# Nanobody variants against sulfur reduction protein DsrE

An aspartate on a helix, just beyond a loop carrying glutamine, leucine and valine, marked the site where this nanobody met its target, sulfur reduction protein DsrE from Burkholderiales. All structures and binding outcomes here were computed, and none came from experiment.

Target sequence: MKKTVIIQLWQASTQAPQLAATPFFFAAAAAAMDMDVEIHALGASVELFIQDNPARHQTIPPMNRRLSDFIDDAIRAGAKIHACSTAMRDRQLVKEDMIAEFGEIIGMVTMLDRATGDGVTVMTF

Starting nanobody: EVQLVESGGGLVQPGGSLRLSCAASGFSIGEPQYIGWVRRAPGKGEELVARIHPKLGLTYYADSVKGRFTISADISKNTAYLQMNSLRVEDTAVYYCARIIYDYDTGTDTMIWGQGTLVTVSS

Folding the sequences together gives this model.
């Protein structure tokens, strides 16, 4: 049975880019280990996935890779991106605003149900 | 009370320019929402011309106006703007400013409209 990793984004946001790259490293690594990987964006972390948000492309010292490069690597490795419906509603964001690879807008009950499933490990950033 | 007041309409020749203003009161346009411009032309119904999410700086344009119209917002003045360049006769319409709130429960927009401002493009 495949292991599932849920990576919750809490403090990882475009306003704290130094915190935002690491969860995507973990997501890419987990996918390379043949795990099912879901990334769940909460609060301000949903802004990482707005298609026209230039803050997605800011560079992360010291390697000067773009934040969007880390996100794209995780997606190419197979991670699925989902966002909290409350975070989207509070910001008046719709799926049309999000990157093409964006997955589902899901509620807190669904997120909790997935997070408490058998074989699921949760990491919060 | 939420209000939107449009201004800047008038008569202009084809190829000319106008700038419409939408002064909001009773709410801040810096709150999460879209502010948009909708026009009504005879025989064509309503068309969403442009919208802006002022807090996040997101903009959208109808195909009919892309490259000619620019929407912007000044949160400190609580005012949105529509710069209309290269105007054509078919741009003749009443232009309404709208506060647009997406209702996730119904999957539809809720709009509050201003009174409208007439733009006439004619020789």
């Amino acid at each position: 049975m495949k292991k599932t990793v849920i990576i919750q984004l809490w403090q990882a946001s475009t306003q704290a880019p130094q915190l935002a790259a690491t969860p995507f490293f973990f997501a890419a690594a987990a996918a390379a280990m043949d795990m099912d990987v879901e990334i769940h964006a909460l609060g301000a972390s949903v802004e990482l996935f707005i298609q026209d948000n230039p803050a997605r492309h800011q560079t992360i010292p010291p390697m000067n890779r773009r934040l969007s490069d880390f996100i794209d690597d995780a997606i190419r490795a197979g991670a699925k991106i989902h966002a909290c419906s409350t975070a989207m509603r509070d910001r008046q964001l719709v799926k049309e605003d999000m990157i093409a690879e964006f997955g589902e807008i899901i509620g807190m009950v669904t997120m909790l149900d997935r997070a408490t499933g058998d074989g699921v490990t949760v990491m919060t950033f | 009370e939420v209000q939107l007041v449009e201004s800047g309409g008038g008569l202009v020749q084809p190829g000319g320019s106008l700038r419409l203003s939408c002064a909001a009161s009773g709410f801040s346009i810096g709150e999460p929402q879209y502010i948009g411009w909708v026009r009504r032309a005879p025989g064509k119904g309503e068309e969403l011309v442009a919208r802006i999410h002022p807090k996040l700086g997101l903009t959208y344009y109808a195909d009919s106006v892309k490259g000619r119209f620019t929407i912007s917002a000044d949160i400190s003045k609580n005012t949105a703007y529509l710069q209309m360049n290269s105007l054509r006769v078919e741009d003749t319409a009443v232009y309404y400013c709208a506060r647009i709130i997406y209702d996730y429960d119904t999957g539809t927009d809720t709009m509050i409209w201003g009174q409208g401002t007439l733009v006439t493009v004619s020789s």

Numbering is sequential along each chain, not an antibody scheme. At the start, the nanobody's three CDR loops lay against target residues between M88 and D97, with CDR2 also reaching target I50. Each mutant was made from, and compared with, the best design so far, called the parent.

## 1. D105S

The change D105S in CDR3 was predicted to be tolerated. The aspartate had formed a salt bridge with target R89, whereas serine found no lasting partner. Binder R51 also switched its salt bridge from target E96 to D97, and binder L58 lost contact with that aspartate. The bridge to R89 appeared dispensable, but the parent was kept.

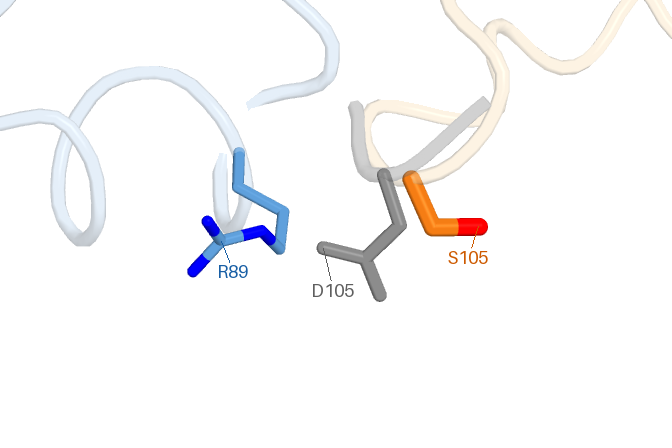
D105S beside target R89, with the old side chain in gray, the new one in orange and the target in blue. Dashes in these pictures mark polar contacts in a single prediction; the text follows the consensus of the predictions, so the two can differ.

## 2. L58R

L58R in CDR2 gave a predicted gain. Leucine had rested against target I50 and D97. Arginine kept those contacts, reached target Q51 and hydrogen-bonded to its backbone, and formed salt bridges with target D52 and D97. Binder L56 also came against target I50. A long side chain with a positive tip plausibly suited a hydrophobic spot flanked by acids. This mutant became the parent.

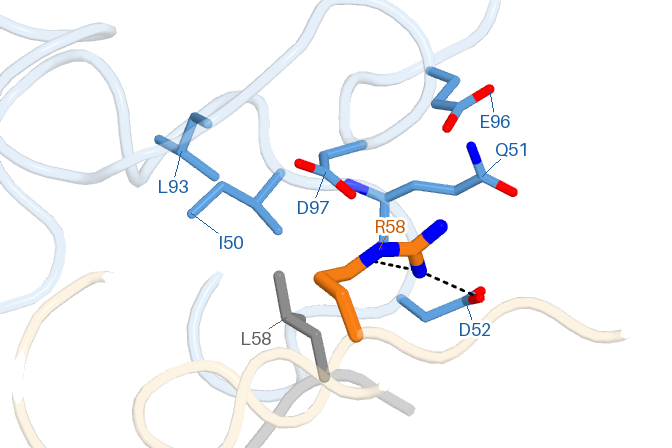
L58R with target I50, Q51, D52, L93, E96 and D97.

## 3. Y104R

With Y104R in CDR3, the modelled interface deteriorated sharply. Tyrosine had lain against target M88 and R89 and hydrogen-bonded to the backbone of target L93. The mutant could not be placed reliably, so its contacts were unknown. Repulsion from target R89 was one possible cause. The change was dropped.

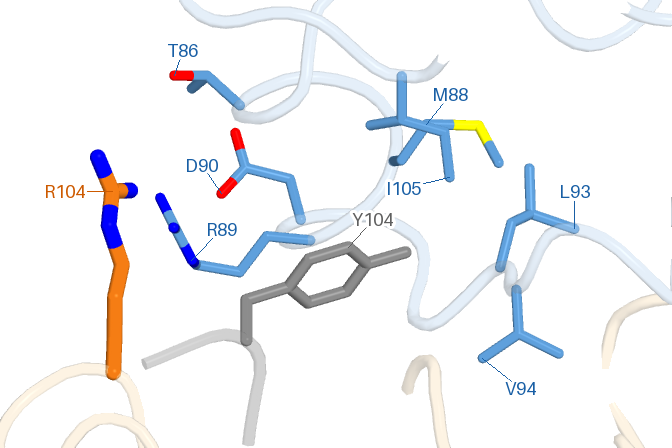
Y104R laid onto the parent's pose, near target M88, R89, D90, L93 and V94.

## 4. Y34R

Y34R in CDR1 was predicted to be advantageous. Tyrosine's hydrogen bond to target D97 gave way to a salt bridge, and arginine also touched target V94 and bonded to the backbone of target Q92. Binder R58 lost its packing against target Q51. Arginine's several hydrogen-bond donors may have helped by engaging the acid and the loop together. The change was carried forward alongside L58R.

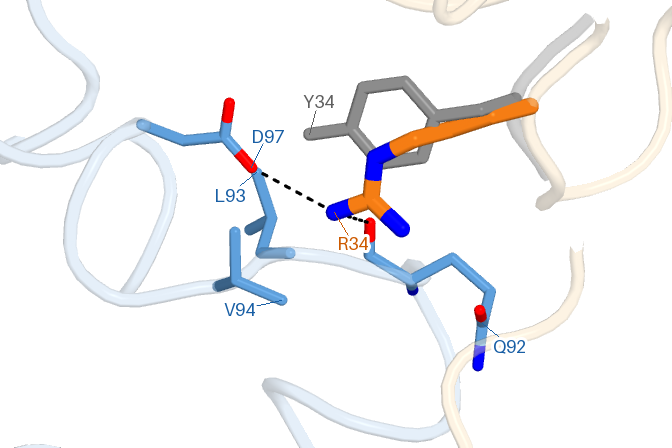
Y34R with target Q92, L93, V94 and D97.

## 5. H53Q

H53Q in CDR2 brought a large predicted loss. Histidine had hydrogen-bonded to the backbone of target R91, and no trustworthy arrangement emerged for the mutant. Glutamine can also form hydrogen bonds, so the compact, rigid shape of the ring may have mattered. The parent retained histidine.

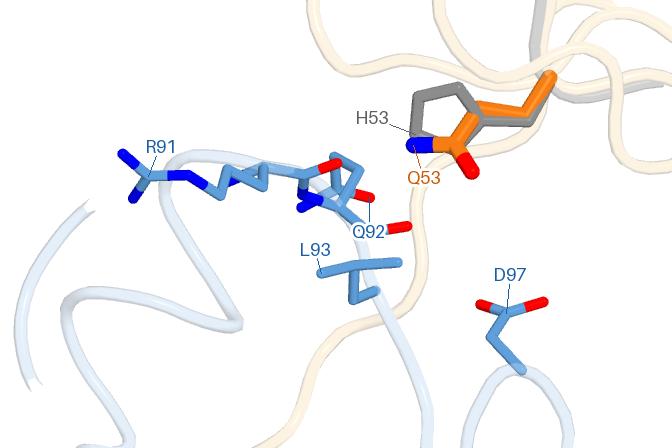
H53Q superimposed on the parent's pose, with target R91, Q92, L93 and D97.

## 6. Y102R

The CDR3 change Y102R was predicted to be damaging and was set aside. Both residues contacted target V94 and used their own backbone to hydrogen-bond to target Q92. Nearby, binder Y104 gained a bond to the backbone of target M88 and lost contact with target I105. These contacts did not clearly explain the loss.

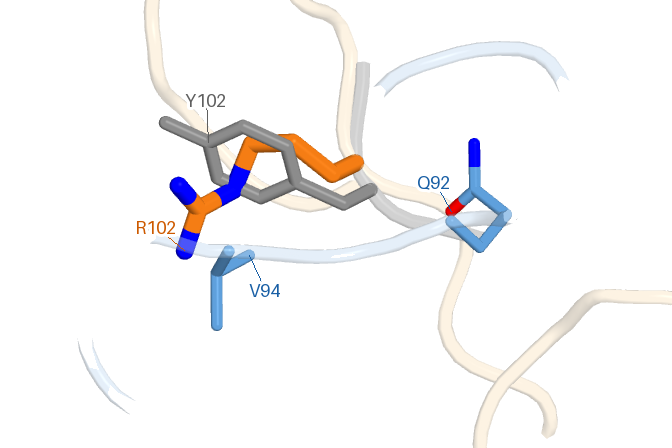
Y102R with target Q92 and V94.

## 7. L56Y

After L56Y in CDR2, the modelled interface improved greatly. Leucine had touched target I50 and L93. Tyrosine kept both, extended to target E47 and R91, and hydrogen-bonded to E47. Binder H53 added a bond to the backbone of target Q92 and binder R58 regained its packing against target Q51, while binder Y104 lost contact with target I105.

The ring probably covered the hydrophobic patch more fully while presenting its hydroxyl to the acid at the edge. The new parent carried L56Y with Y34R and L58R.

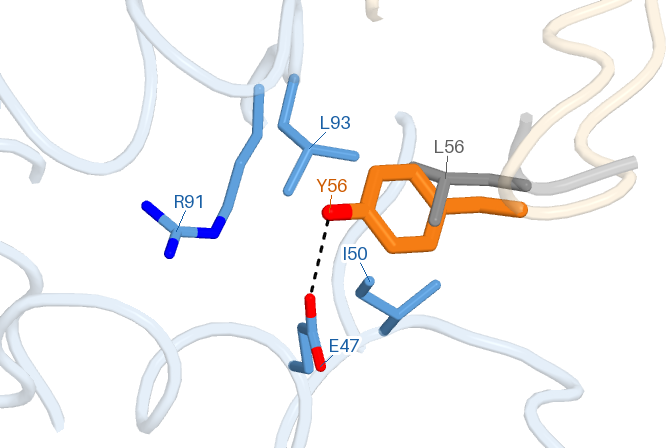
L56Y with target E47, I50, R91 and L93.

## 8. R58N

R58N in CDR2 produced a predicted loss. Arginine had lain along target I50, Q51 and D97, bonded to the backbones of Q51 and E96, and paired with the charges of D52 and D97. Asparagine made only a hydrogen bond to the backbone of target D97. It was probably too short and polar to cover this surface, and arginine stayed.

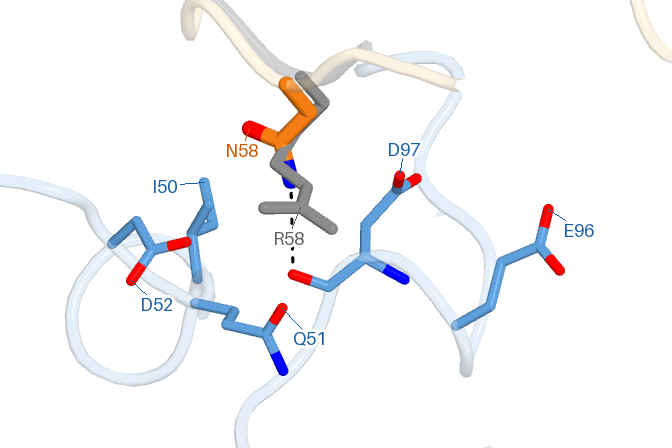
R58N with target I50, Q51, D52, E96 and D97.

## 9. R58I

At the same position, R58I was predicted to be tolerated. Isoleucine gave up arginine's salt bridges and hydrogen bonds but still sat against target I50 and D97, and binder Y104 picked up contact with target Q92. Nonpolar packing could apparently substitute for charge here, although leucine had made similar contacts and trailed arginine in an earlier background. The parent was unchanged.

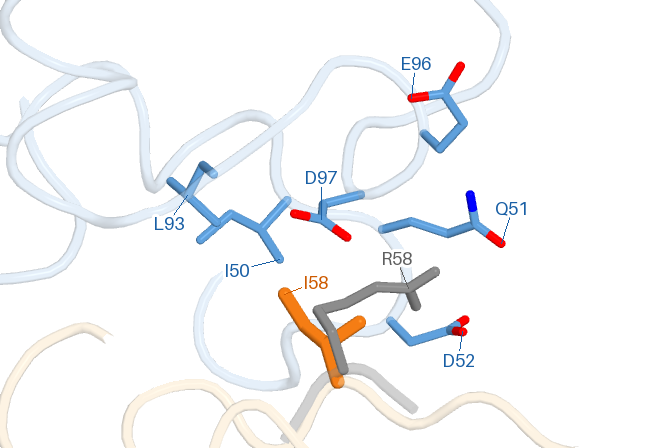
R58I with target I50, Q51, D52, L93, E96 and D97.

## 10. Y104V

Y104V in CDR3 made the modelled interface deteriorate. In this parent, tyrosine touched target R89 and V94 and bonded to the backbone of target L93. Valine kept only the R89 contact, and binder P32 lost its contact with target D90. The short, branched side chain may have lacked the necessary reach. It was not adopted.

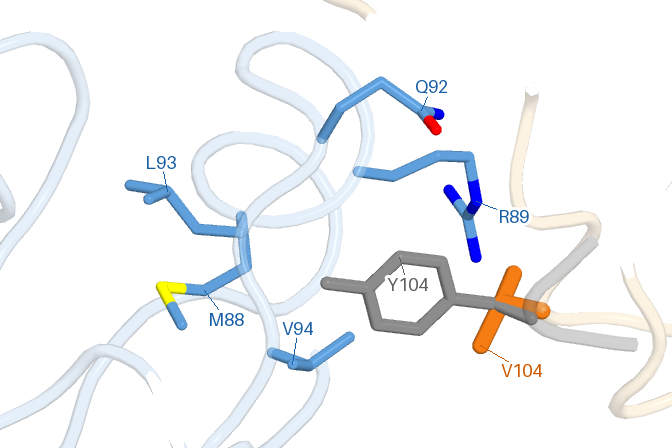
Y104V with target M88, R89, Q92, L93 and V94.

## 11. Y102T

Y102T in CDR3 led to a predicted loss and was discarded. The hydrogen bond from the binder backbone to target Q92 survived, but threonine did not reach target V94. Lost packing may have contributed, yet arginine had kept that contact and also fared worse. Together, the two mutants suggested a preference for the aromatic ring.

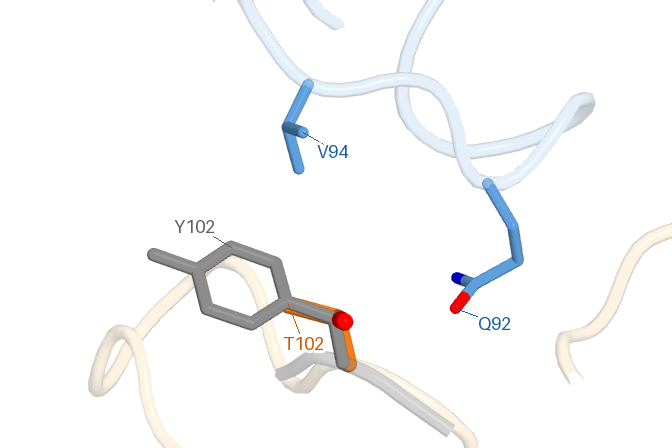
Y102T with target Q92 and V94.

## 12. Y104Q

Y104Q left the modelled interface about as good as the parent's. Glutamine lost tyrosine's contacts with target L93 and V94, but stayed against target R89 and hydrogen-bonded to its backbone. The new bond may have offset the losses, suggesting that this CDR3 position did not require a ring. The parent stood.

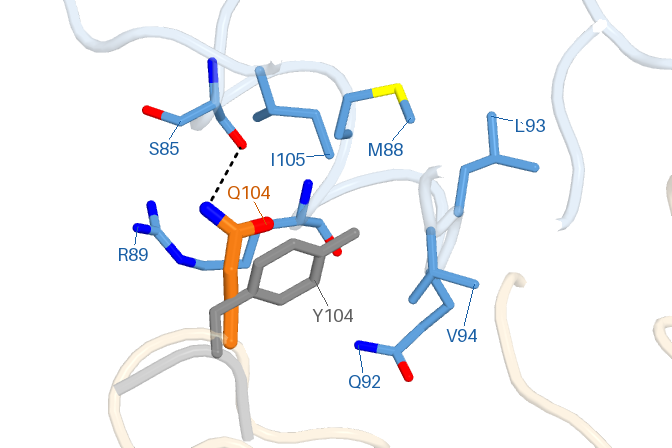
Y104Q among target residues including M88, R89, L93 and V94.

## 13. Q33L

Q33L in CDR1 gave neither a predicted gain nor a loss. Glutamine and leucine each only grazed target Q92, so the position was probably too peripheral for its polarity to matter. The change was not carried forward.

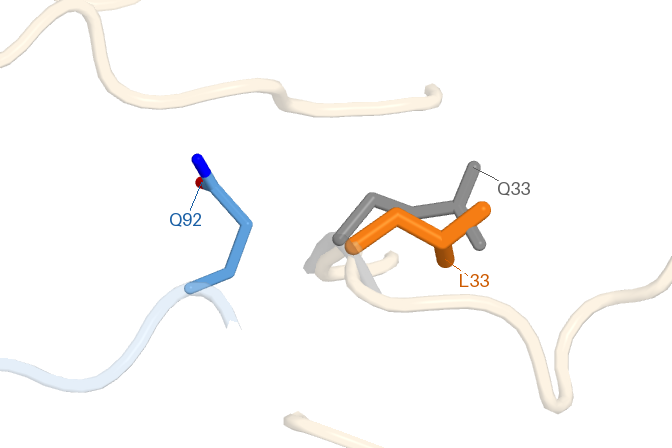
Q33L beside target Q92.

## 14. Y104L

The CDR3 change Y104L was predicted to be tolerated. Leucine exchanged tyrosine's contacts with target R89, L93 and V94 for packing against target S85 and I105. Like glutamine, it is uncharged and longer than valine, which may have let it find compensating contacts. Tyrosine remained in the parent.

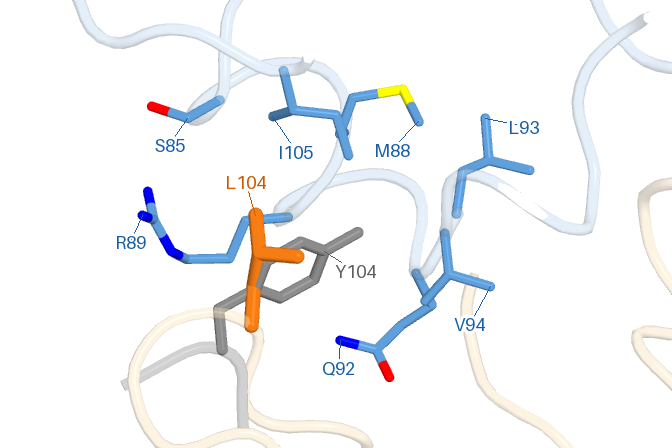
Y104L among target residues including S85, R89, L93, V94 and I105.

## 15. R34H

With R34H in CDR1, the modelled interface held about level. Histidine hydrogen-bonded to target D97, replacing arginine's salt bridge there and its bond to the backbone of target Q92. Binder R58 lost its own bridge to D97 and shifted its hydrogen bond from the backbone of target Q51 to the side chain, while binder Y104 gained contact with target I105.

A salt bridge from position 34 therefore seemed unnecessary. Why tyrosine, which also bonded to target D97, had trailed arginine remained unclear. The parent was retained.

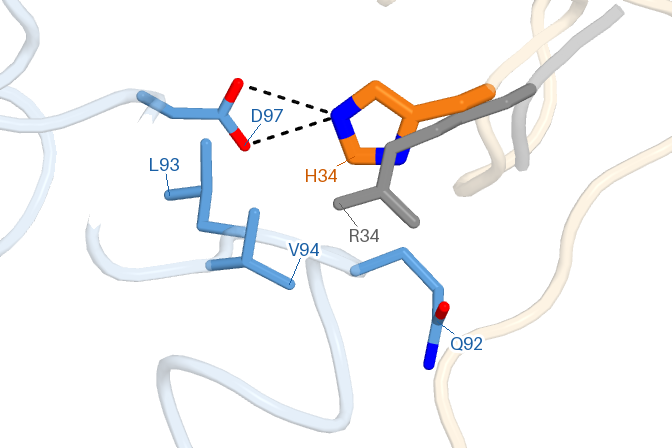
R34H with target Q92, L93, V94 and D97.

## 16. R58Q

R58Q in CDR2 was predicted to be damaging and was rejected. Glutamine preserved packing against target I50 and D97 and the bond to the Q51 backbone. It lost the salt bridges, the packing against target Q51 and the bond to the backbone of target E96. Since isoleucine had managed without charge, glutamine perhaps failed by offering neither arginine's ion pairs nor isoleucine's nonpolar surface.

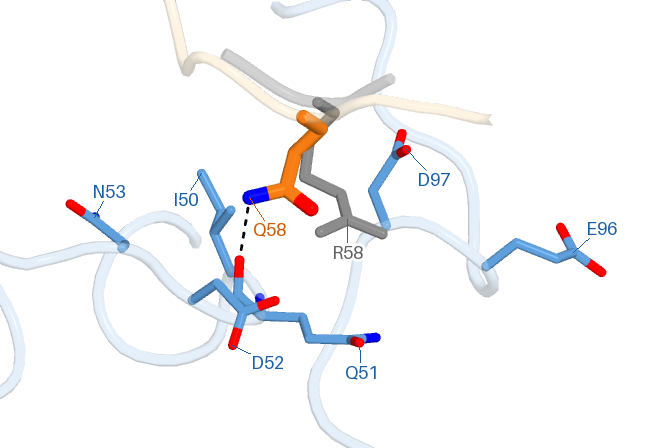
R58Q with target I50, Q51, D52, N53, E96 and D97.

## The final design and what the target favored

The best design carried Y34R, L56Y and L58R. It showed a large predicted gain over the start, and its interface was modelled with confidence.

Final nanobody: EVQLVESGGGLVQPGGSLRLSCAASGFSIGEPQRIGWVRRAPGKGEELVARIHPKYGRTYYADSVKGRFTISADISKNTAYLQMNSLRVEDTAVYYCARIIYDYDTGTDTMIWGQGTLVTVSS

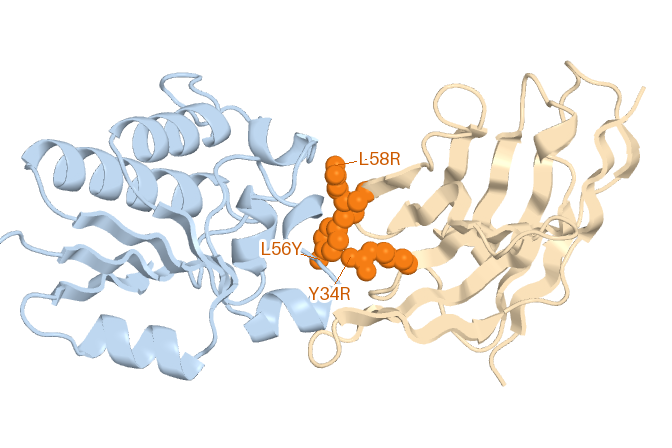
The final complex, with the target in pale blue, the binder in pale orange and the side chains of Y34R, L56Y and L58R as orange spheres.

The predictions favored a CDR2 that covered target I50 and L93 while engaging the surrounding acids. Tyrosine at binder position 56, reaching target E47, gave the largest gain. Position 58 did best with arginine or isoleucine, and histidine was preferred at 53, against the backbone of target R91 and Q92. In CDR1, arginine or histidine at 34 suited target D97.

In CDR3, the predictions favored tyrosine at 102, over target V94, and an uncharged side chain with enough reach at 104, whether tyrosine, glutamine or leucine. Binder positions 33 and 105 each accepted the one substitution tried. The choices to avoid were asparagine or glutamine at 58, arginine or threonine at 102, valine at 104 and, most of all, glutamine at 53 or arginine at 104.